# Designing a minibinder for a Clostridium isochorismatase-like protein

The target is an isochorismatase-like domain-containing protein from Clostridium.

Target sequence: MDSYKKSTNKALLVIDIQEDMTGVTATKPHPYKNSEELINNVNSVIKLSKEKGIVVVYIKYEYRNSLLSRTLIGKLIKDTAGSEIDSRINIVSDNIYSKGKGDAFSNPNLDTFLKQNNINELFLVGLDASACVLKTSVGGKSRGYKVSVLKDAITTMDMSKMPKLLDKYSERDIVLTSVEEFEKIS

Starting binder: MTDEERKEYIREGFERAYPLFPMVPKEEFDEFAEIVVDASDPGDPNGFSPATLRQLLVMADLLEELRANGEELTPEVYRAIVRRAKEVVREALQ

A model of the two together, with the target as the first chain:
């Protein structure tokens, strides 16, 4: 019996593509100008992930539901329509983890789930490339995962800043890849 | 979104919330609001800096506890909640 053979197990993290950010309830400051293109590209990666047996995980940014947060913050409030994953995103698993900070690994259940499923490589898509995607990529790398970000399946509010944002990933030795390159992995 | 638009969004949030603090002088409430506005961060979904967001969430927890206990939100209680929220965040940064 081959009880040791290490396999490279992969997961896709779909980060923060929620109704209040990209969808029907999105208002200022959130309406991402390229949300349709983002969602089309992310759905392509989700489909490819399912075909390849890559575990798909959804990350939600949520604020605790309280009177103050509903009135003062107003968006991404837990258990509201606005905090739901954008309805245009294909849901292919029940692996959904919430966070209230930029780094998705601030929810310890994410790391526990990934470890239990023998995941050692992460592919990140979603928003915002300047914040949650970057912070989660650093958080994953610091925990020993090989982290790749699909540069054509992330977005930020000011796309003119994307080249400098991508430099921040490279400077941290976070792999930048693409949907086309993702399709080619076996 | 410009810096001004982001800051305006945060200010609008505080204006919506002020009726929850009817016993707190508006000037005092606005003093804290402007600290949050000045610290605004384009990297957060709603424009809040990590530190001020954490303060607001601690305040939210303390306000829910106050409500659950049937306690009144006096100016003195408000000041204590703000002070405690700042302390919790400061300790977390240590």
């Amino acid at each position: 019996m081959d009880s040791y053979k290490k396999s490279t197990n992969k997961a896709l993290l779909v980060i923060d593509i929620q109704e209040d950010m990209t969808g029907v309830t999105a208002t200022k400051p959130h309406p991402y100008k390229n949300s349709e293109e983002l969602i089309n590209n992310v759905n392509s990666v989700i489909k490819l992930s399912k075909e390849k047996g890559i575990v798909v995980v959804y990350i939600k940014y949520e604020y605790r539901n309280s009177l103050l947060s509903r009135t003062l913050i107003g968006k991404l409030i837990k258990d509201t329509a606005g905090s739901e994953i954008d309805s245009r995103i294909n849901i292919v698993s029940d692996n959904i983890y919430s966070k209230g900070k930029g780094d998705a690994f601030s929810n310890p259940n994410l790391d526990t789930f990934l470890k239990q499923n023998n995941i050692n490589e992460l592919f990140l898509v979603g928003l915002d490339a300047s914040a949650c995607v970057l912070k989660t990529s650093v958080g994953g790398k610091s925990r020993g995962y090989k982290v790749s970000v699909l540069k054509d399946a992330i977005t930020t509010m000011d796309m003119s800043k994307m080249p400098k944002l991508l430099d921040k990933y490279s400077e941290r030795d976070i792999v930048l890849t693409s949907v086309e390159e993702f399709e080619k992995i076996s | 979104m410009t810096d001004e638009e982001r800051k305006e969004y945060i200010r609008e949030g505080f204006e919506r919330a002020y009726p929850l603090f009817p016993m707190v002088p508006k000037e005092e409430f606005d003093e804290f609001a402007e600290i949050v506005v000045d610290a605004s961060d384009p990297g957060d979904p709603n424009g809040f800096s990590p530190a001020t967001l954490r303060q607001l969430l601690v305040m939210a927890d303390l306000l829910e506890e106050l409500r659950a206990n049937g306690e009144e939100l006096t100016p003195e209680v408000y000041r204590a909640i703000v002070r405690r929220a700042k302390e919790v965040v400061r300790e977390a940064l240590q």

None of these binders has been made or tested, so every structure and outcome here is computed rather than measured.

1. What verdict would you give the binder mutation A60R? Strongly unfavourable: predicted binding falls far below that of the starting design, which remains the running best. A60, in the binder's third helix, rests against target L68, whereas the arginine variant finds no reliable placement on the target. A long, positive side chain probably fits poorly where a methyl group sat, especially with the target's own R64 nearby.

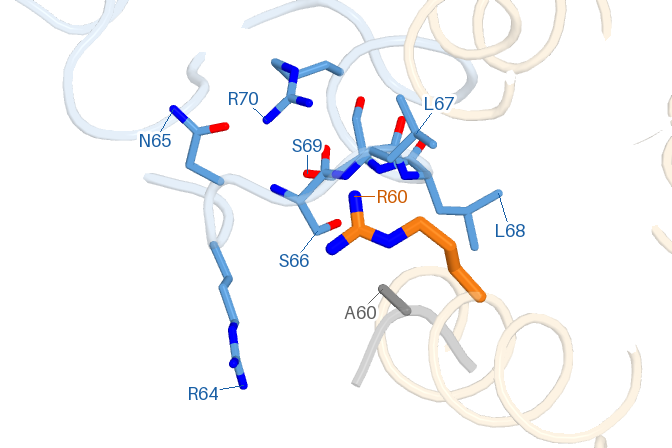
A60R overlaid on the earlier design's pose near target R64, S66 and L68, with the old side chain gray, the new one orange and target residues blue. The close-ups each come from a single predicted structure, whose polar contacts are dashed; only those that persist from model to model count as bonds in the text.

2. How would you expect A60V with L63N to compare with the running best? Binding is likely much impaired, and the pair is dropped. Both original residues touch target L68 from the third helix, and the candidate has no dependable binding mode. Branched valine may crowd the site, or polar asparagine may spoil a greasy contact, but their effects cannot be separated.

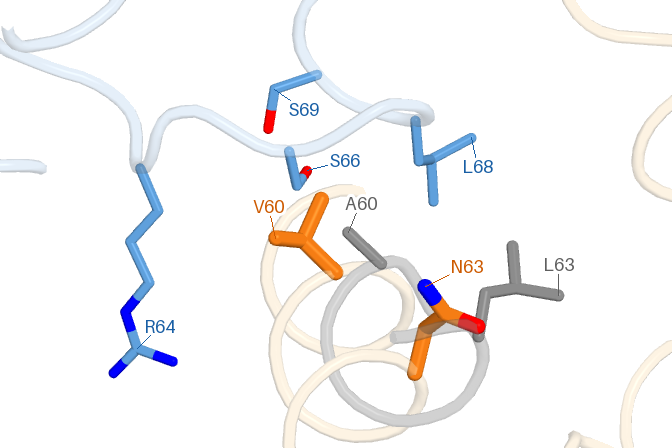
A60V and L63N with target R64, S66, L68 and S69.

3. True or false: the Y9F variant binds less tightly than the running best? True, by a wide margin in the prediction. Y9, in the binder's first helix, lies against target K28 and P29 and hydrogen-bonds to the backbone of target I73. Phenylalanine keeps the ring and lacks only the hydroxyl, yet the modelled complex becomes unreliable. That hydrogen bond appears to be an anchor, so tyrosine stays.

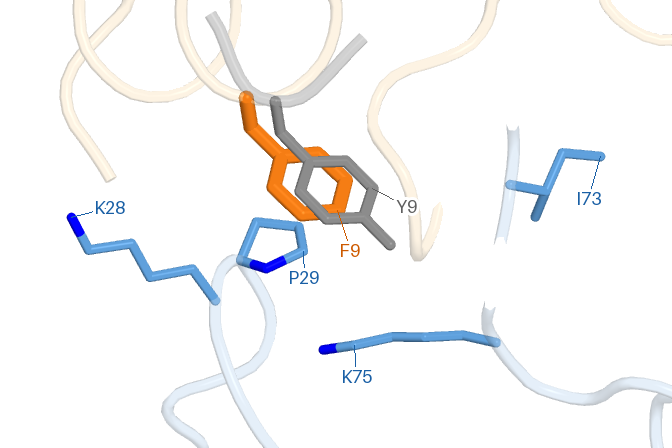
Y9F with target K28, P29, I73 and K75.

4. What is your verdict on P45E together with L63G? Very unfavourable; computed binding drops steeply, and neither mutation is kept. The binder's loop residue P45 nestles among target M21, Y61 and L76, with a backbone hydrogen bond to target H30, while binder L63 touches target L68. The candidate has no convincing fit. Glutamate could bring a charge into a largely nonpolar site, and glycine could loosen the third helix; either might be responsible.

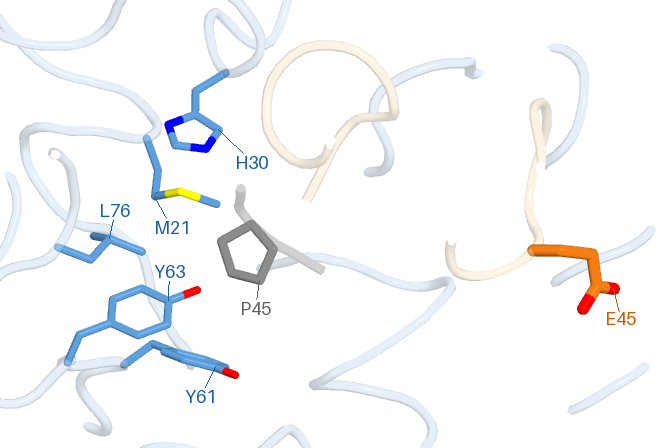
P45E overlaid on the earlier design's pose, among target M21, H30, Y61, Y63 and L76.

5. What outcome do you expect from A39D? Binding is likely improved, and this candidate becomes the running best. Neither alanine nor aspartate at this second-helix position makes a lasting contact with the target. Elsewhere, binder L56 gains packing against target L68 and I73, binder L63 leaves target L68, and binder E64 lets go of target S66 and L67. The third helix may be settling differently, but the contacts do not really explain the gain.

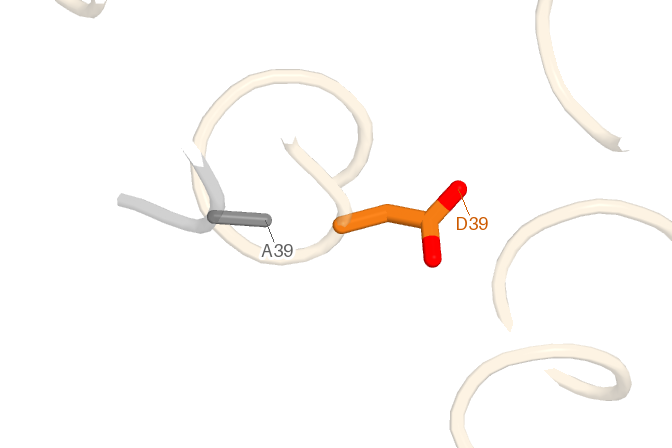
A39D, with no target residue close enough to be drawn.

6. True or false: D44E weakens binding relative to the running best? True, and the predicted loss is large. D44, in the binder's loop, hydrogen-bonds to target Y61 and Y63 and also leans on Y63. With glutamate, no trustworthy arrangement emerges. The charge is the same, so the extra methylene probably carries the carboxylate past the spot where it can meet the tyrosines. Aspartate is retained.

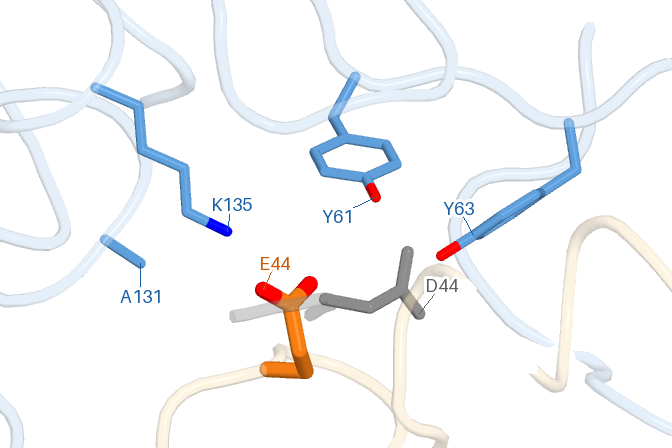
D44E with target Y61, Y63, A131 and K135.

7. How would you judge G13A? Sharply unfavourable; predicted binding goes far down. G13, in the first helix, only grazes target T71 and L72, yet the alanine variant cannot be placed with any confidence. Alanine usually suits a helix better than glycine does, but here the helix may pass too close to the target to leave room for a methyl group. Glycine stays.

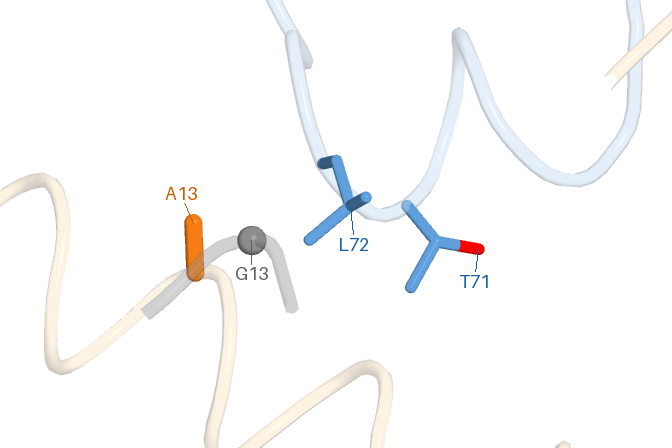
G13A beside target T71 and L72.

8. Where do you expect M1W to stand against the running best? It is likely much impaired, and is set aside. M1, at the binder's N-terminus, touches target P29, while the tryptophan variant has no settled position on the target. A bulky, rigid ring may fit less readily than flexible methionine, although such a modest contact hardly accounts for so large a loss.

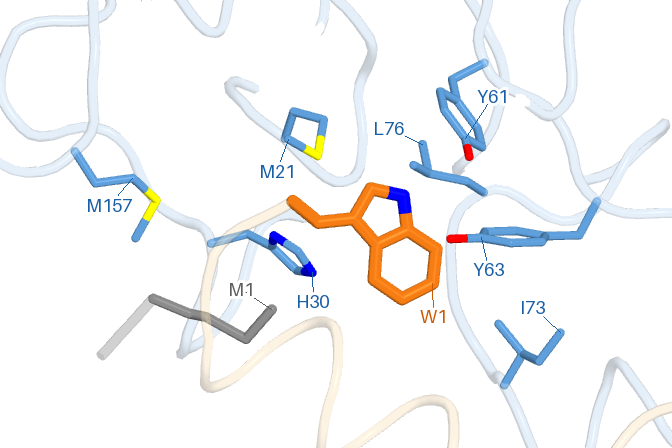
M1W overlaid on the earlier design's pose, with target residues including M21, H30, Y61 and M157.

9. True or false: R16A binds less tightly than the running best? True; it is predicted to bind far less tightly. R16 reaches from the first helix to hydrogen-bond with the backbone of target T71 and L72, where a target helix is ending and carbonyl groups tend to need partners. Alanine has no side-chain donor to offer, which plausibly explains why no credible complex forms. Arginine is kept.

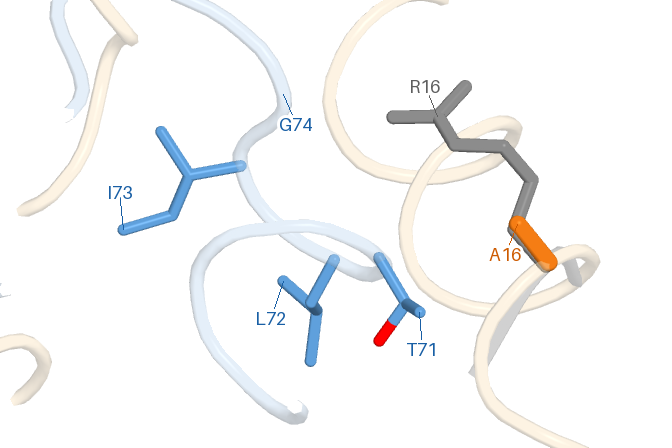
R16A overlaid on the earlier design's pose, near target T71, L72, I73 and G74.

10. What verdict would you give L57D with A60D? Favourable; predicted binding goes up, and both join A39D in the running best. In the third helix, L57 only packs against target R64, but D57 forms a salt bridge with it. D60 also pairs with R64 and touches target S66, while keeping the contact with target L68. Hydrogen bonds from binder P45 and N46 to target H30 are lost. Short acids seem to complement R64, consistent with the poor showing of arginine at position 60, though neither mutation can take the credit alone.

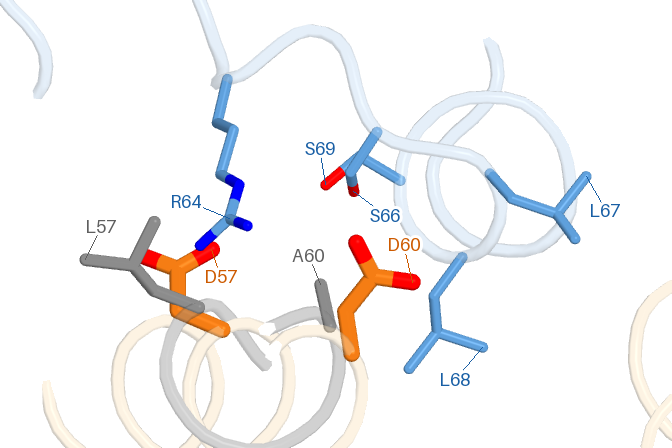
L57D and A60D with target R64, S66, L67, L68 and S69.

11. What would you expect of G43A relative to the running best? Binding is likely comparable, so the running best stands. Glycine and alanine at this loop position both just brush target A131 and K135. Unlike position 13, this site seems to have room for a methyl group, but the methyl finds nothing useful to do.

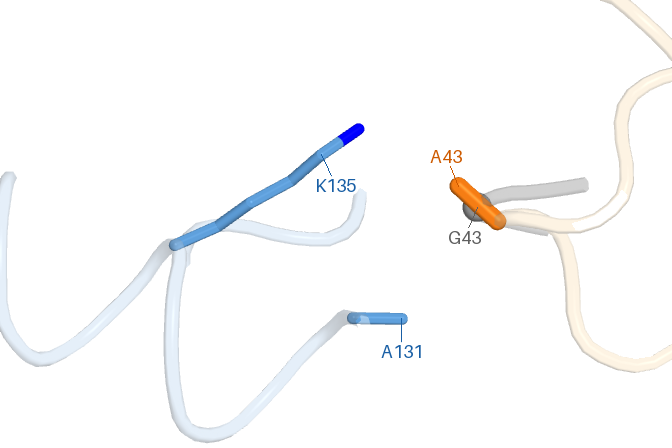
G43A near target A131 and K135.

12. True or false: combining R16T and L20M lowers binding? True, in the prediction, and the pair is not carried forward. In the first helix, M20 covers target L67, L68 and T71 just as leucine does. T16 still touches T71 but lacks arginine's hydrogen bonds to the backbone of target T71 and L72. Binder P45 and N46 regain their bonds to target H30, without making up the difference. Given R16A, the missing arginine is the likelier cause, though methionine may contribute.

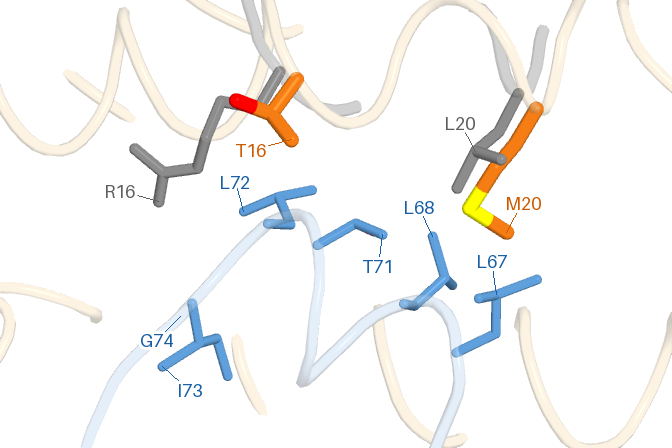
R16T and L20M with target L67, L68, T71 and L72.

13. How would you rate D41L with M59I? Unfavourable; modelled binding goes down, and both are discarded. The binder's loop residue D41 is only marginally in touch with target K135, and leucine makes no persistent contact there. In the third helix, methionine and isoleucine at position 59 both meet target L68. A weak charge attraction may be lost, or branched isoleucine may fit less well, but the contacts leave the cause open.

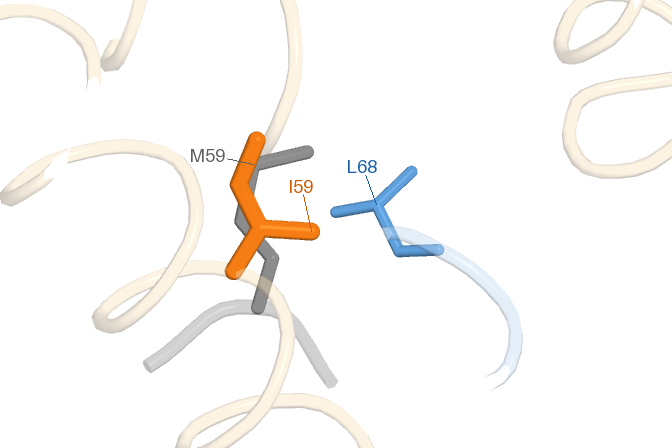
M59I beside target L68.

14. What outcome do you expect from D44N? Binding is likely impaired, so aspartate stays. Asparagine keeps the hydrogen bond to target Y61 but loses both the bond to target Y63 and the packing against it. The amide is about the size of a carboxylate, with a donor replacing an acceptor oxygen. Together with D44E, this suggests that the tyrosines favor both aspartate's length and its acidic group.

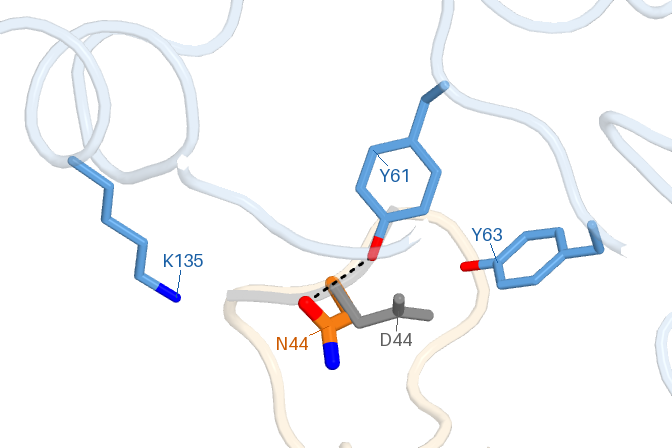
D44N with target Y61, Y63 and K135.

15. True or false: P45F binds less tightly than the running best? True; its computed binding is weaker, and proline remains. Phenylalanine meets the same target residues, M21, Y61 and L76. However, binder D44 loses its hydrogen bond to target Y63, while binder D41 gains a salt bridge to target K135. Proline's compact, rigid ring may hold the loop so that D44 is well aimed, a job that neither phenylalanine nor the earlier glutamate would do.

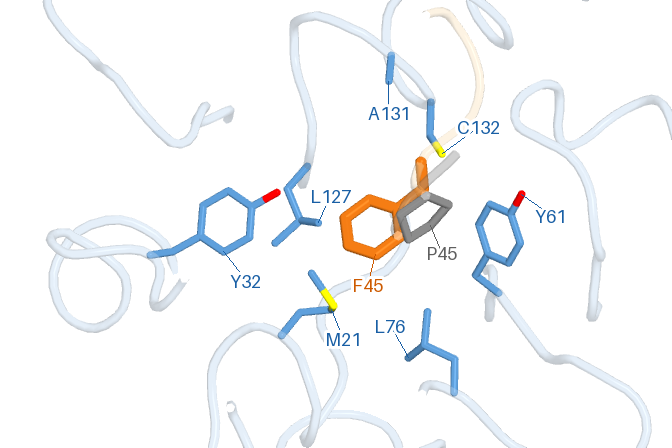
P45F among target M21, Y32, Y61, L76 and A131.

16. What verdict would you give N46L? Favourable; predicted binding rises, and leucine enters the running best. In the binder's loop, N46 hydrogen-bonds to target Y63 and the backbone of target K75, and touches Y63 and I73. L46 gives up those bonds and the I73 contact, packing instead against Y63 and K75. Covering an aromatic ring and the hydrocarbon part of a lysine may be worth more than polar bonds that water could equally supply.

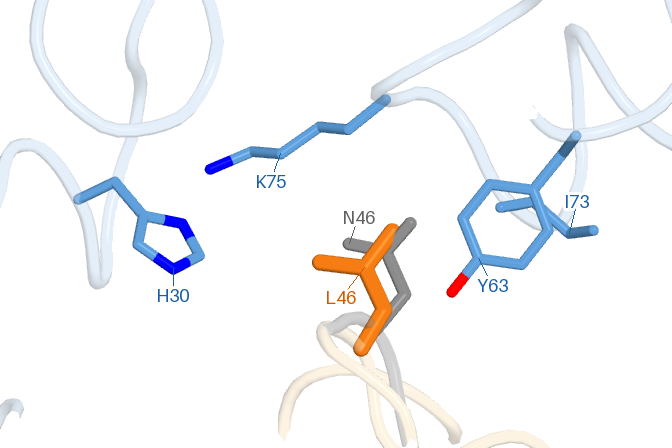
N46L with target H30, Y63, I73 and K75.

17. How do you expect F48Y to compare with the running best? Binding is likely comparable, and phenylalanine is retained. Either ring at this loop position lies against target L72 and I73. The added hydroxyl finds no hydrogen-bond partner on the target, so the ring itself appears to do the work.

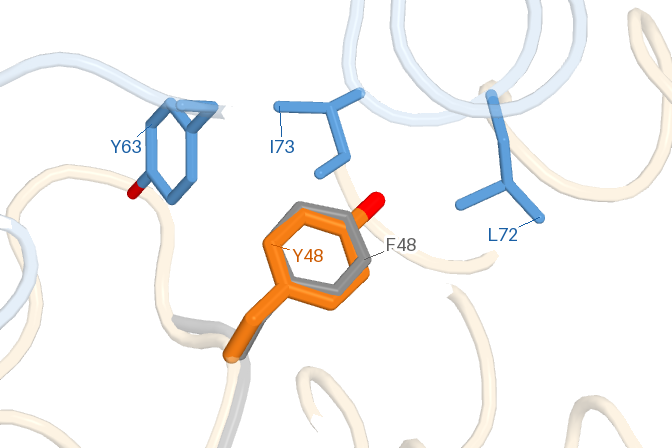
F48Y with target Y63, L72 and I73.

The best design overall carries A39D, N46L, L57D and A60D. It is predicted to bind far better than the starting design, and its interface is modelled with confidence.

Final binder: MTDEERKEYIREGFERAYPLFPMVPKEEFDEFAEIVVDDSDPGDPLGFSPATLRQLDVMDDLLEELRANGEELTPEVYRAIVRRAKEVVREALQ

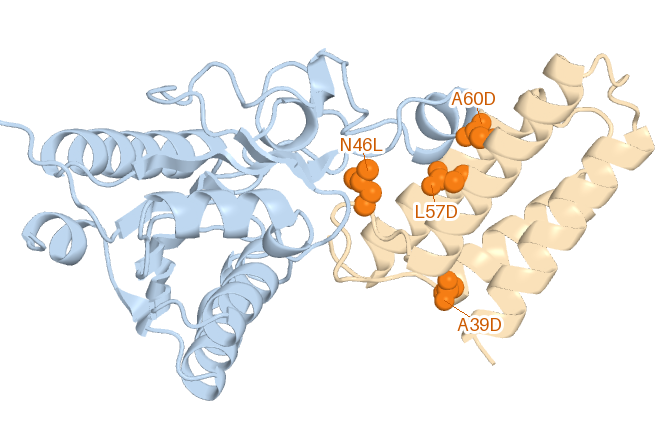
The whole final complex, with the target pale blue, the binder pale orange and the side chains that differ from the start as orange spheres.

What, then, does this target want from a binder? The predictions favor a nonpolar cover over target L67, L68, L72 and I73, supplied by binder F14, A17, L20, F21, F48, L56 and M59. Along the first helix, they favor tyrosine at 9 and arginine at 16 to bond with the target's backbone, and glycine at 13 to allow a close approach.

In the binder's loop, the preference is for aspartate at 44 facing target Y61 and Y63, proline at 45, and leucine at 46 against target Y63 and K75. In the third helix, it is for aspartates at 57 and 60, which were tried only together and which join binder D61 around target R64. Aspartate at 39 is also favored, for reasons that remain unclear.

The predictions argue against a large positive residue at 60, added bulk at 1, 13 or 45, removing the hydrogen-bonding groups at 9 or 16, and even close substitutes for aspartate at 44. Alanine at 43 and tyrosine at 48 appear tolerated, but offer no expected gain.